The target was PdxT, the glutaminase subunit of pyridoxal 5'-phosphate synthase. The site was a surface made largely of loops, bordered by strand and helix residues, where hydrophobic side chains lay among charged ones.

Target sequence: MAFGTGGGDAGGRGHGAGEDRPRVGVLALQGDVSEHLDYFRRAGAAVRPVRVPLDLEGLEGLVLPGGESTAIGRLMERAGLLAAVAERSRRGDLALFGTCAGLILLARQVEGGQPPRLGLLDLAVVRNGYGRQVDSFEADLEVPALGDAPVRALFIRAPVVESTGAGVEVLARFRGRPVLVRQGRCMASTFHPELGEDLRVARLFLSLLAA

Starting binder, a 71-residue minibinder: QDDDDDLDDEDDEDRRRRIYRIILKAIRFARKRGRSDRKTFRIALILLRSSDDEDINDEEIERIFRSLIRR

Backbone model:
Amino acid sequence: MAFGTGGGDAGGRGHGAGEDRPRVGVLALQGDVSEHLDYFRRAGAAVRPVRVPLDLEGLEGLVLPGGESTAIGRLMERAGLLAAVAERSRRGDLALFGTCAGLILLARQVEGGQPPRLGLLDLAVVRNGYGRQVDSFEADLEVPALGDAPVRALFIRAPVVESTGAGVEVLARFRGRPVLVRQGRCMASTFHPELGEDLRVARLFLSLLAA
Amino acid sequence: QDDDDDLDDEDDEDRRRRIYRIILKAIRFARKRGRSDRKTFRIALILLRSSDDEDINDEEIERIFRSLIRR
């Protein structure tokens, strides 16, 4: 029963040295940048914006936020970030997480336009695949990798994943379509986790970071 | 001022109308679903950022949102 035991002695994890926090960049060229910085900071990461290849120094992960995927892709190309991020990812020393437009930027195949992009996930996607009539909606997702509580996912002009390659692990589906996926150290969602209070999606990404 | 100033004003007015329409749509949708004003504002921002609209800073969007949610 009881109160016992003076609580908290299990070791206040939030009070460790800040210097041991995962180092995560958020691509800061266009889109939902501040929302992602806040989300990953709340999940325990040391965060900073990334605008040029030099900003990648010392980072363990890079988050590609939602926004306008063609604009982001062109800005990344102009800044030299497509080549720099691809090289770091090929070497295995930078994990990637893309949300909404960020998933489009990671997808190998994109219907309805081919923005400059990383193409590191074996996905075929359709932009705005729920149609113009549906601006946004929410759904509860079963995500066994995150436990029994469903993830309340917010979809905003979301892409639809039409197919995945054999190496892609599907972590969640909505109406039969993949909406949260992982391949190696790349993770992507069609929905926006950064607008909610549920930090489990961010923490899953942080678990992919290499030492 | 030359003709470029007149064209710029017209483009700004068209852009502002699109922003108003997107924000109003988000407000109507949120009211049908019981969403908070804060969540509605965040969704409206994401909708605006996912389009090809010109940059409008978040302060301006927030002022427009506040004026529309109170009507």
């Amino acid at each position: 029963m009881a109160f016992g035991t003076g609580g908290g002695d299990a070791g206040g994890r939030g009070h460790g040295a800040g210097e041991d926090r995962p180092r995560v960049g958020v691509l800061a060229l266009q889109g939902d940048v501040s929302e992602h910085l806040d989300y990953f900071r709340r999940a325990g990461a040391a965060v900073r914006p990334v605008r040029v290849p030099l900003d990648l120094e010392g980072l363990e992960g890079l988050v590609l936020p939602g926004g306008e995927s063609t604009a982001i892709g062109r800005l990344m190309e102009r800044a030299g970030l497509l080549a720099a991020v691809a090289e770091r990812s090929r070497r295995g020393d930078l994990a990637l997480f893309g949300t909404c437009a960020g998933l489009i930027l990671l997808a190998r195949q994109v219907e309805g336009g081919q923005p400059p992009r990383l193409g590191l996930l074996d996905l075929a996607v359709v932009r705005n695949g729920y149609g113009r009539q549906v601006d946004s909606f929410e759904a509860d997702l079963e995500v066994p990798a995150l436990g029994d509580a469903p993830v309340r996912a917010l979809f905003i002009r979301a892409p639809v994943v039409e197919s995945t390659g054999a190496g892609v692990e599907v972590l969640a589906r909505f109406r039969g379509r993949p909406v949260l996926v992982r391949q190696g150290r790349c993770m992507a969602s069609t929905f926006h986790p950064e607008l909610g209070e549920d930090l489990r999606v961010a923490r899953l990404f942080l678990s992919l970071l290499a030492a | 001022q030359d003709d470029d100033d007149d064209l710029d004003d017209e483009d700004d007015e068209d852009r502002r109308r699109r922003i108003y329409r997107i924000i109003l749509k988000a407000i109507r949708f949120a009211r049908k679903r019981g969403r908070s004003d804060r969540k509605t504002f965040r969704i409206a921002l994401i909708l605006l950022r996912s389009s090809d609209d010109e940059d409008i800073n978040d302060e301006e969007i927030e002022r427009i949102f506040r004026s529309l949610i109170r009507r």

All structures and changes in binding described here were computed, and none was checked by experiment.

In the starting model, the binder's second helix laid I43, I46 and L47 against target I156 and its neighbours, while R49 formed salt bridges with target D32 and E35. From the first helix, K25 paired with target D135 and F29 rested on target S136. Each mutant was compared with the parent sequence, meaning the best design up to that point. Mutations always refer to binder residues.

R42K improved the modelled interface. Arginine at this position in the second helix had only rested against target L195. Lysine kept that contact and also reached target E35, forming a salt bridge. Both side chains are positive, so the gain probably came from placing the charge better. An unfavourable approach between binder D52 and target E68 also disappeared. The mutant became the parent sequence.

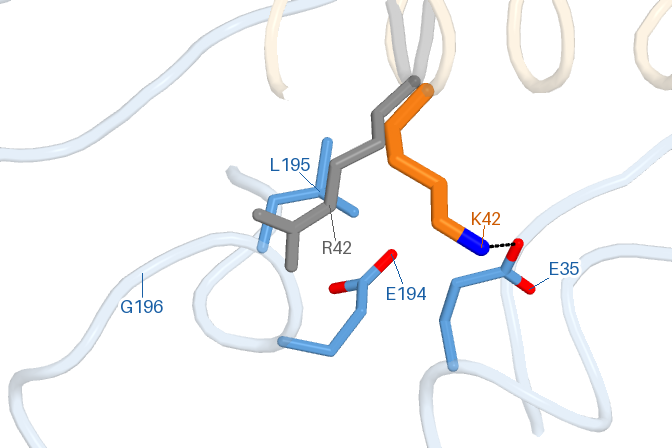
R42K beside target E35 and L195, with the old side chain in gray, the new one in orange and target residues in blue. Only one of the repeated predictions is pictured each time, with dashes for its possible hydrogen bonds; the description keeps to bonds found in a majority of the models.

The double mutant R35Y/L47Q outperformed the parent sequence in silico. In the loop between the binder's first two helices, R35 had only grazed target E138 and L154, whereas tyrosine made a hydrogen bond to E138. On the second helix, glutamine preserved leucine's packing against target I156 and R157 and added a hydrogen bond to target S136. Binder F29 gained contact with target L154 and binder R33 with target E138, although R49 lost its salt bridge to target D32. The new polar groups plausibly suited this partly polar surface, but their contributions could not be separated. Both mutations were carried forward.

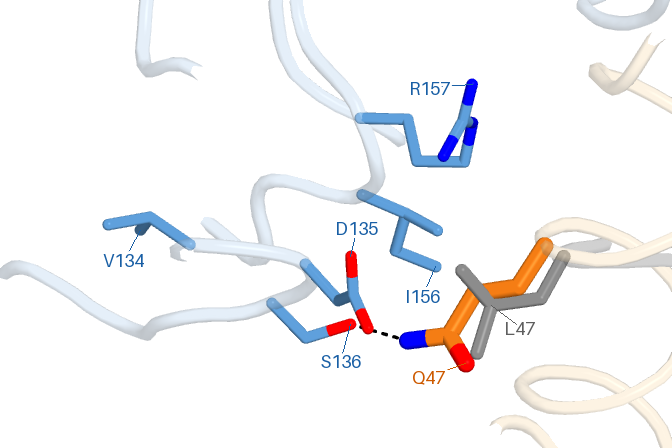
L47Q with target D135, S136, I156 and R157.

With Q47Y, predicted affinity stayed about level. Tyrosine also hydrogen-bonded to target S136 and touched I156, but it packed on S136 in place of R157. The larger ring seemed to exchange one contact for another, and glutamine was retained.

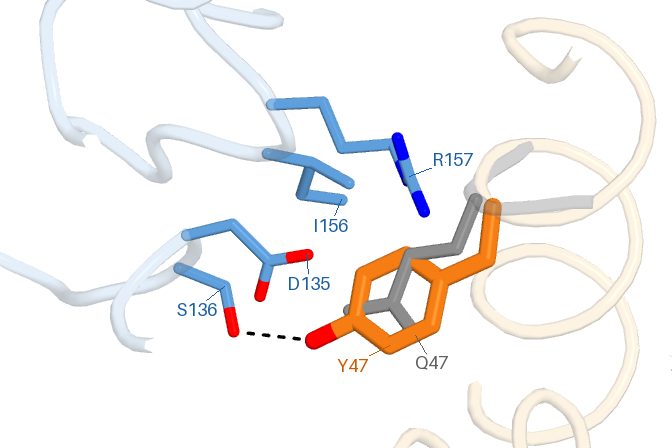
Q47Y with target S136, I156 and R157.

S51D made no appreciable difference in silico. Serine, in the loop after the second helix, had only brushed target E68 and R157, and aspartate did the same. A negative charge near an arginine can look promising, but no salt bridge formed, and the parent sequence stood.

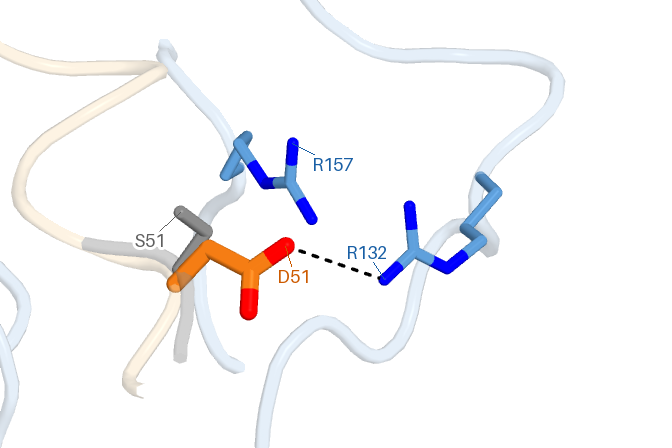
S51D near target R132 and R157.

F29L/I43L caused a large decrease in predicted affinity. In the parent sequence, F29 on the first helix covered target S136, F137 and L154, and I43 on the second packed against target L154 and I156. The mutant could not be placed reliably on the target, so its contacts were unknown. Both replacements were hydrophobic, which suggested that this patch needed a particular shape as well, whether the flat ring, the branched isoleucine or both. The pair was discarded.

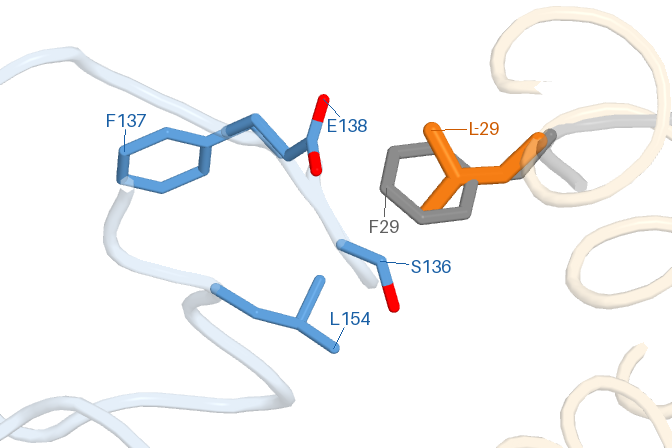
F29L, with the mutant superimposed on the earlier design's pose, beside target S136, F137 and L154.

R49Q scored about even with the parent sequence in the predictions. Glutamine, at the end of the second helix, kept the packing on target G31 but lost a hydrogen bond from the binder's backbone to target Q30. The arginine showed no steady salt bridge in this comparison, which may explain why removing its charge cost little. R49 stayed.

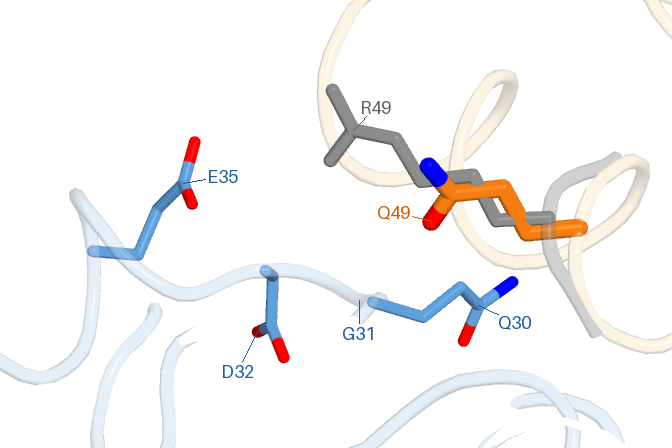
R49Q among target Q30, G31, D32 and E35.

E54L left the modelled interface about as good as before. The loop glutamate had lain close to target E68, a pairing of like charges. Leucine removed that pairing but found no lasting contact of its own, and it was not adopted.

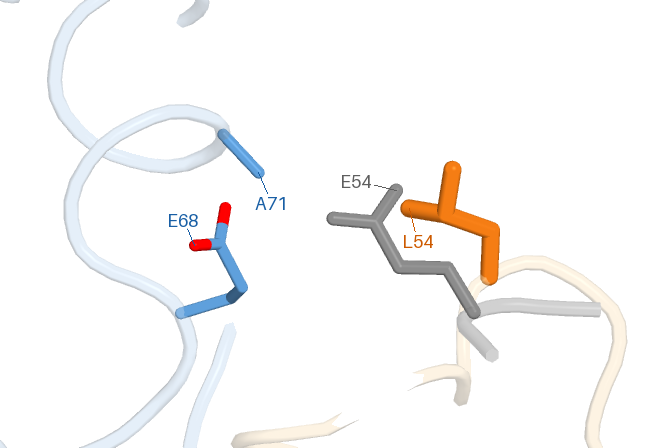
E54L near target E68 and A71.

For E54V, predicted affinity was likewise little changed. The smaller valine also removed the charge without engaging the target. Together, the two mutants suggested that repulsion from this loop position was too weak to matter, and E54 remained.

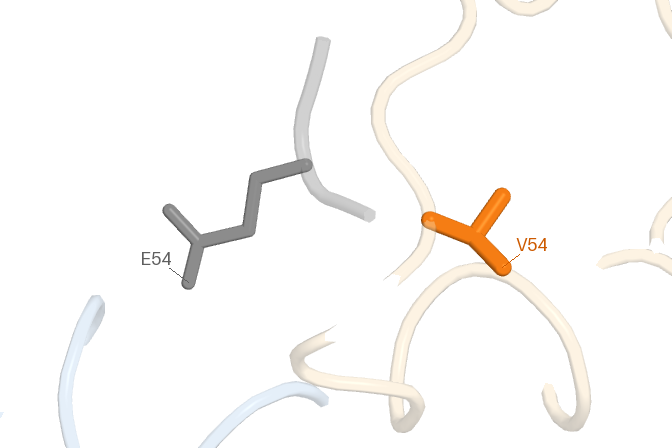
E54V, with the old binder superimposed on the new pose and no target residue near enough to draw.

K39D underperformed in silico. Lysine, early in the second helix, had packed on target L195 and donated a hydrogen bond to its backbone. Aspartate barely reached that residue. Its side chain is short and normally cannot donate a hydrogen bond to a backbone carbonyl, which probably accounted for the decline. Lysine was kept.

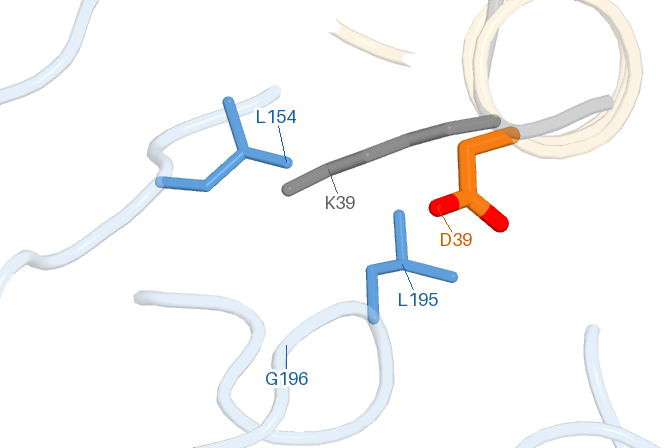
K39D with target L154, L195 and G196.

Under R33Q/Q47S, the modelled interface deteriorated sharply. R33, on the first helix, had formed a salt bridge with target E138, and Q47 had hydrogen-bonded to target S136 while lying against I156 and R157. No dependable pose emerged for the mutant. Glutamine lacks the charge for the salt bridge, and serine is probably too short to cover the same surface, so either loss could have been responsible. Neither mutation was kept.

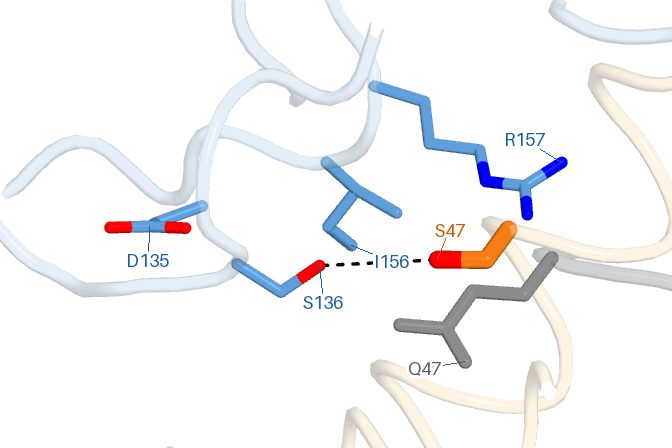
Q47S with target S136, I156 and R157.

I46V produced a large increase in predicted affinity. Valine, in the second helix, touched the same target residues as isoleucine: D32, I156, H192 and L195. The visible change lay one helical turn away, where binder R49 packed against target D32 and regained its salt bridge there. Removing a single carbon may have let the helix settle more snugly while keeping a hydrophobic side chain at this spot, though the contacts alone did not establish this. The mutant became the parent sequence.

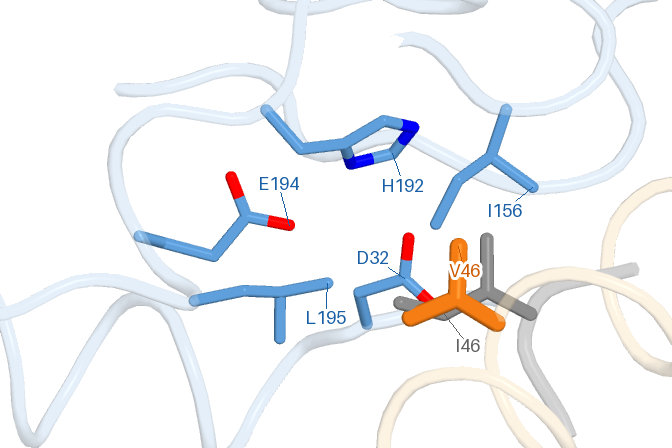
I46V surrounded by target D32, I156, H192 and L195.

K42I scored far below the new parent sequence in the predictions. Lysine had packed against target E35 and formed a salt bridge with it, and the isoleucine mutant had no trustworthy pose. The starting arginine had supported a pose without that bridge, so the missing bridge was probably only part of the cause. A long, flexible, positive side chain appeared to suit this position better than a branched hydrocarbon. K42 was retained.

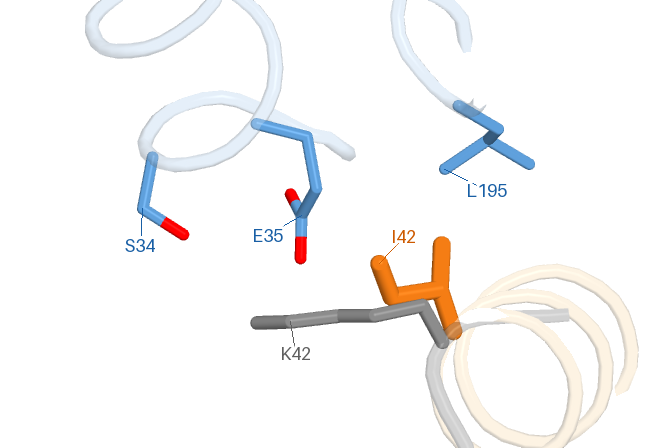
K42I, with the mutant superimposed on the earlier design's pose, beside target S34, E35 and L195.

I19L had no clear effect on predicted affinity. Neither side chain at this position in the first helix made steady contact with the target, so the swap had little opportunity to affect the interface. It was not carried forward.

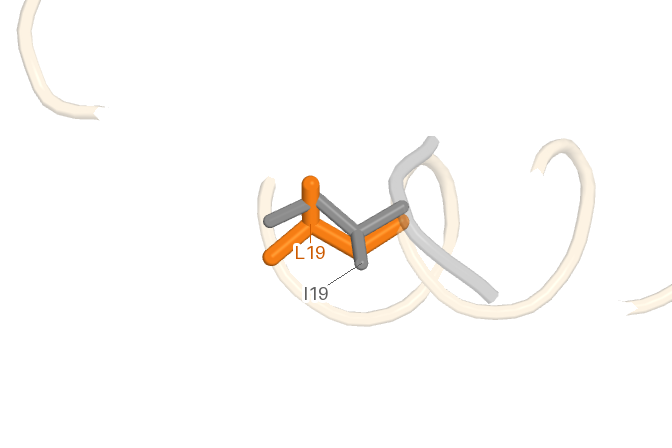
I19L, with no target residue close enough to be shown.

The R33K/S51R mutant underperformed by a wide margin in silico. R33 had been paired with target E138 and S51 had lain at the fringe of target R157, but the mutant's position on the target could not be resolved. Lysine keeps the charge of arginine with less reach and fewer hydrogen-bonding groups, while arginine at 51 would bring bulk and positive charge toward target R157. This was the second steep decline involving R33, but each included another mutation, so its role remained an inference. Both changes were dropped.

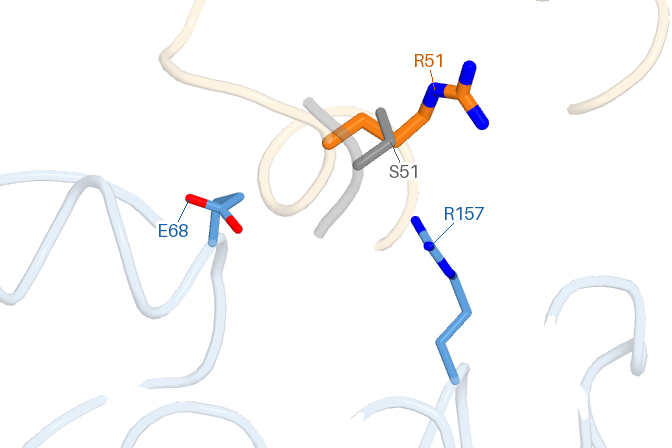
S51R, with the mutant superimposed on the earlier design's pose, near target E68 and R157.

Predicted affinity decreased with V46N/Q47I. Asparagine made a hydrogen bond to target D32 and still touched I156, but it lost valine's contacts with target H192 and L195. Isoleucine kept the packing on target I156 and R157, and its backbone hydrogen-bonded to R157. Elsewhere, binder Y35 gained packing on target E138 and binder R49 lost its packing on target D32. The new hydrogen bonds apparently did not repay the lost packing, although neither mutation was tested alone. The parent sequence was unchanged.

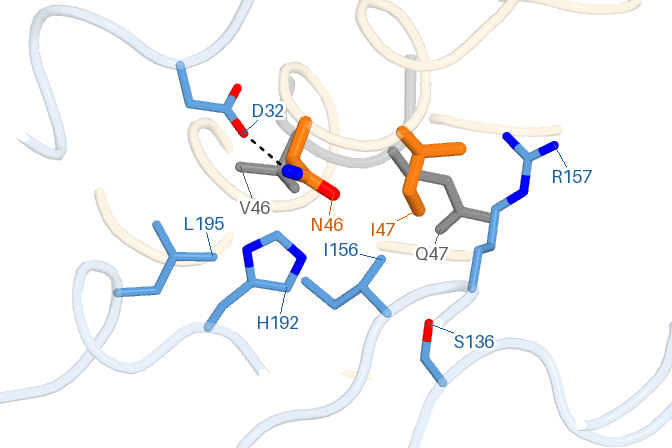
V46N/Q47I with target D32, I156, R157, H192 and L195.

D4E performed much like the parent sequence in silico. The position lay in the binder's acidic N-terminal loop, and neither aspartate nor the slightly longer glutamate held any contact with the target. Aspartate was left in place.

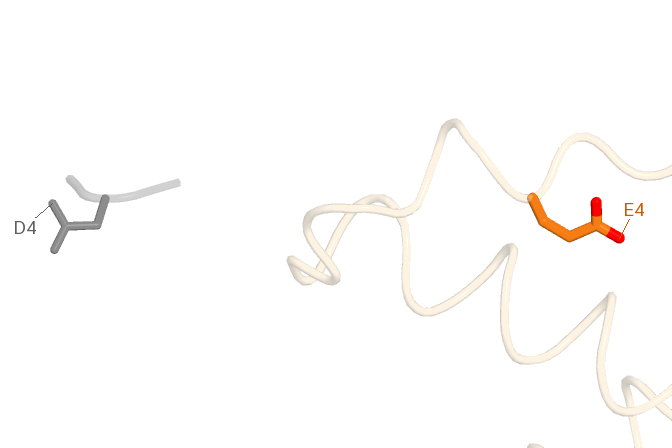
D4E, with the old binder overlaid on the new pose and no target residue within drawing range.

With D4E/R49L, the modelled interface deteriorated. Position 4 again stayed clear of the target, and D4E alone had been neutral, which pointed to R49L. Leucine kept the packing on target G31 and D32 and the backbone hydrogen bond to target Q30. It lost the salt bridges to target D32 and E35, along with a hydrogen bond between its backbone and that of target E68. Binder K42 also lost its bridge to target E35, while gaining contact with L195. The earlier tolerance of R49Q had come in a parent sequence where R49 lacked these bridges, so the charge probably mattered once it was engaged. The mutant was rejected.

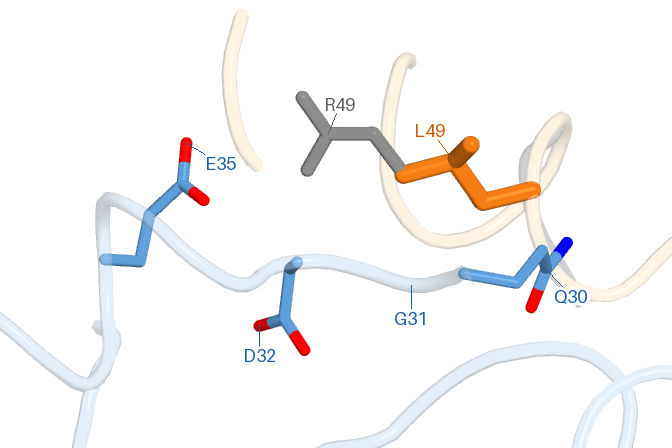
R49L among target Q30, G31, D32 and E35.

The best design overall carried R35Y/R42K/I46V/L47Q. It far outperformed the starting binder in silico, and its interface was modelled with confidence.

Final sequence: QDDDDDLDDEDDEDRRRRIYRIILKAIRFARKRGYSDRKTFKIALVQLRSSDDEDINDEEIERIFRSLIRR

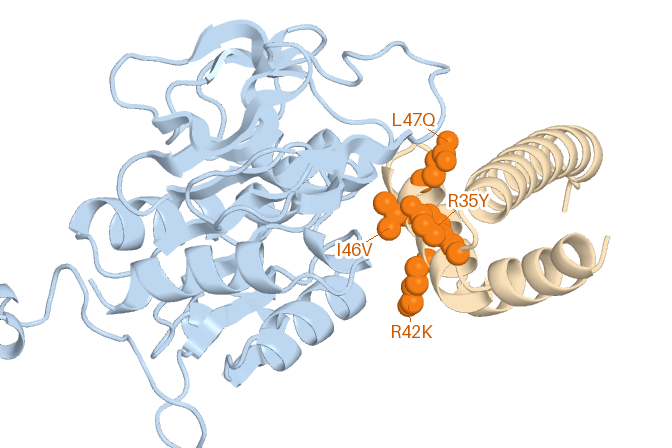
The final complex, with the target in pale blue, the binder in pale orange and the side chains that differ from the start as orange spheres.

The predictions favoured a closely fitted hydrophobic centre on the binder. Valine at 46 suited the surface formed by target D32, I156, H192 and L195 much better than isoleucine, while F29 and I43 covered the patch around target L154. At 47, against target I156 and R157, glutamine and tyrosine served about equally well.

Around that centre, the models favoured positive side chains that reached the target's acidic residues: K42 to target E35, R49 to target D32 and E35, R33 to target E138, and K25, which was never varied, to target D135. Hydrogen bonds from binder Y35 to target E138 and from binder S50 to target R157 completed the final interface, and lysine was preferred over aspartate at 39.

The predictions argued against hydrophobic replacements for the engaged charges at 42 and 49, and against exchanging F29 and I43 together for leucine. They also advised caution in altering R33 or making position 46 polar, though both were tested only in double mutants. The single mutations tried at 4, 19, 51 and 54, where the binder had little hold on the target, offered no predicted benefit.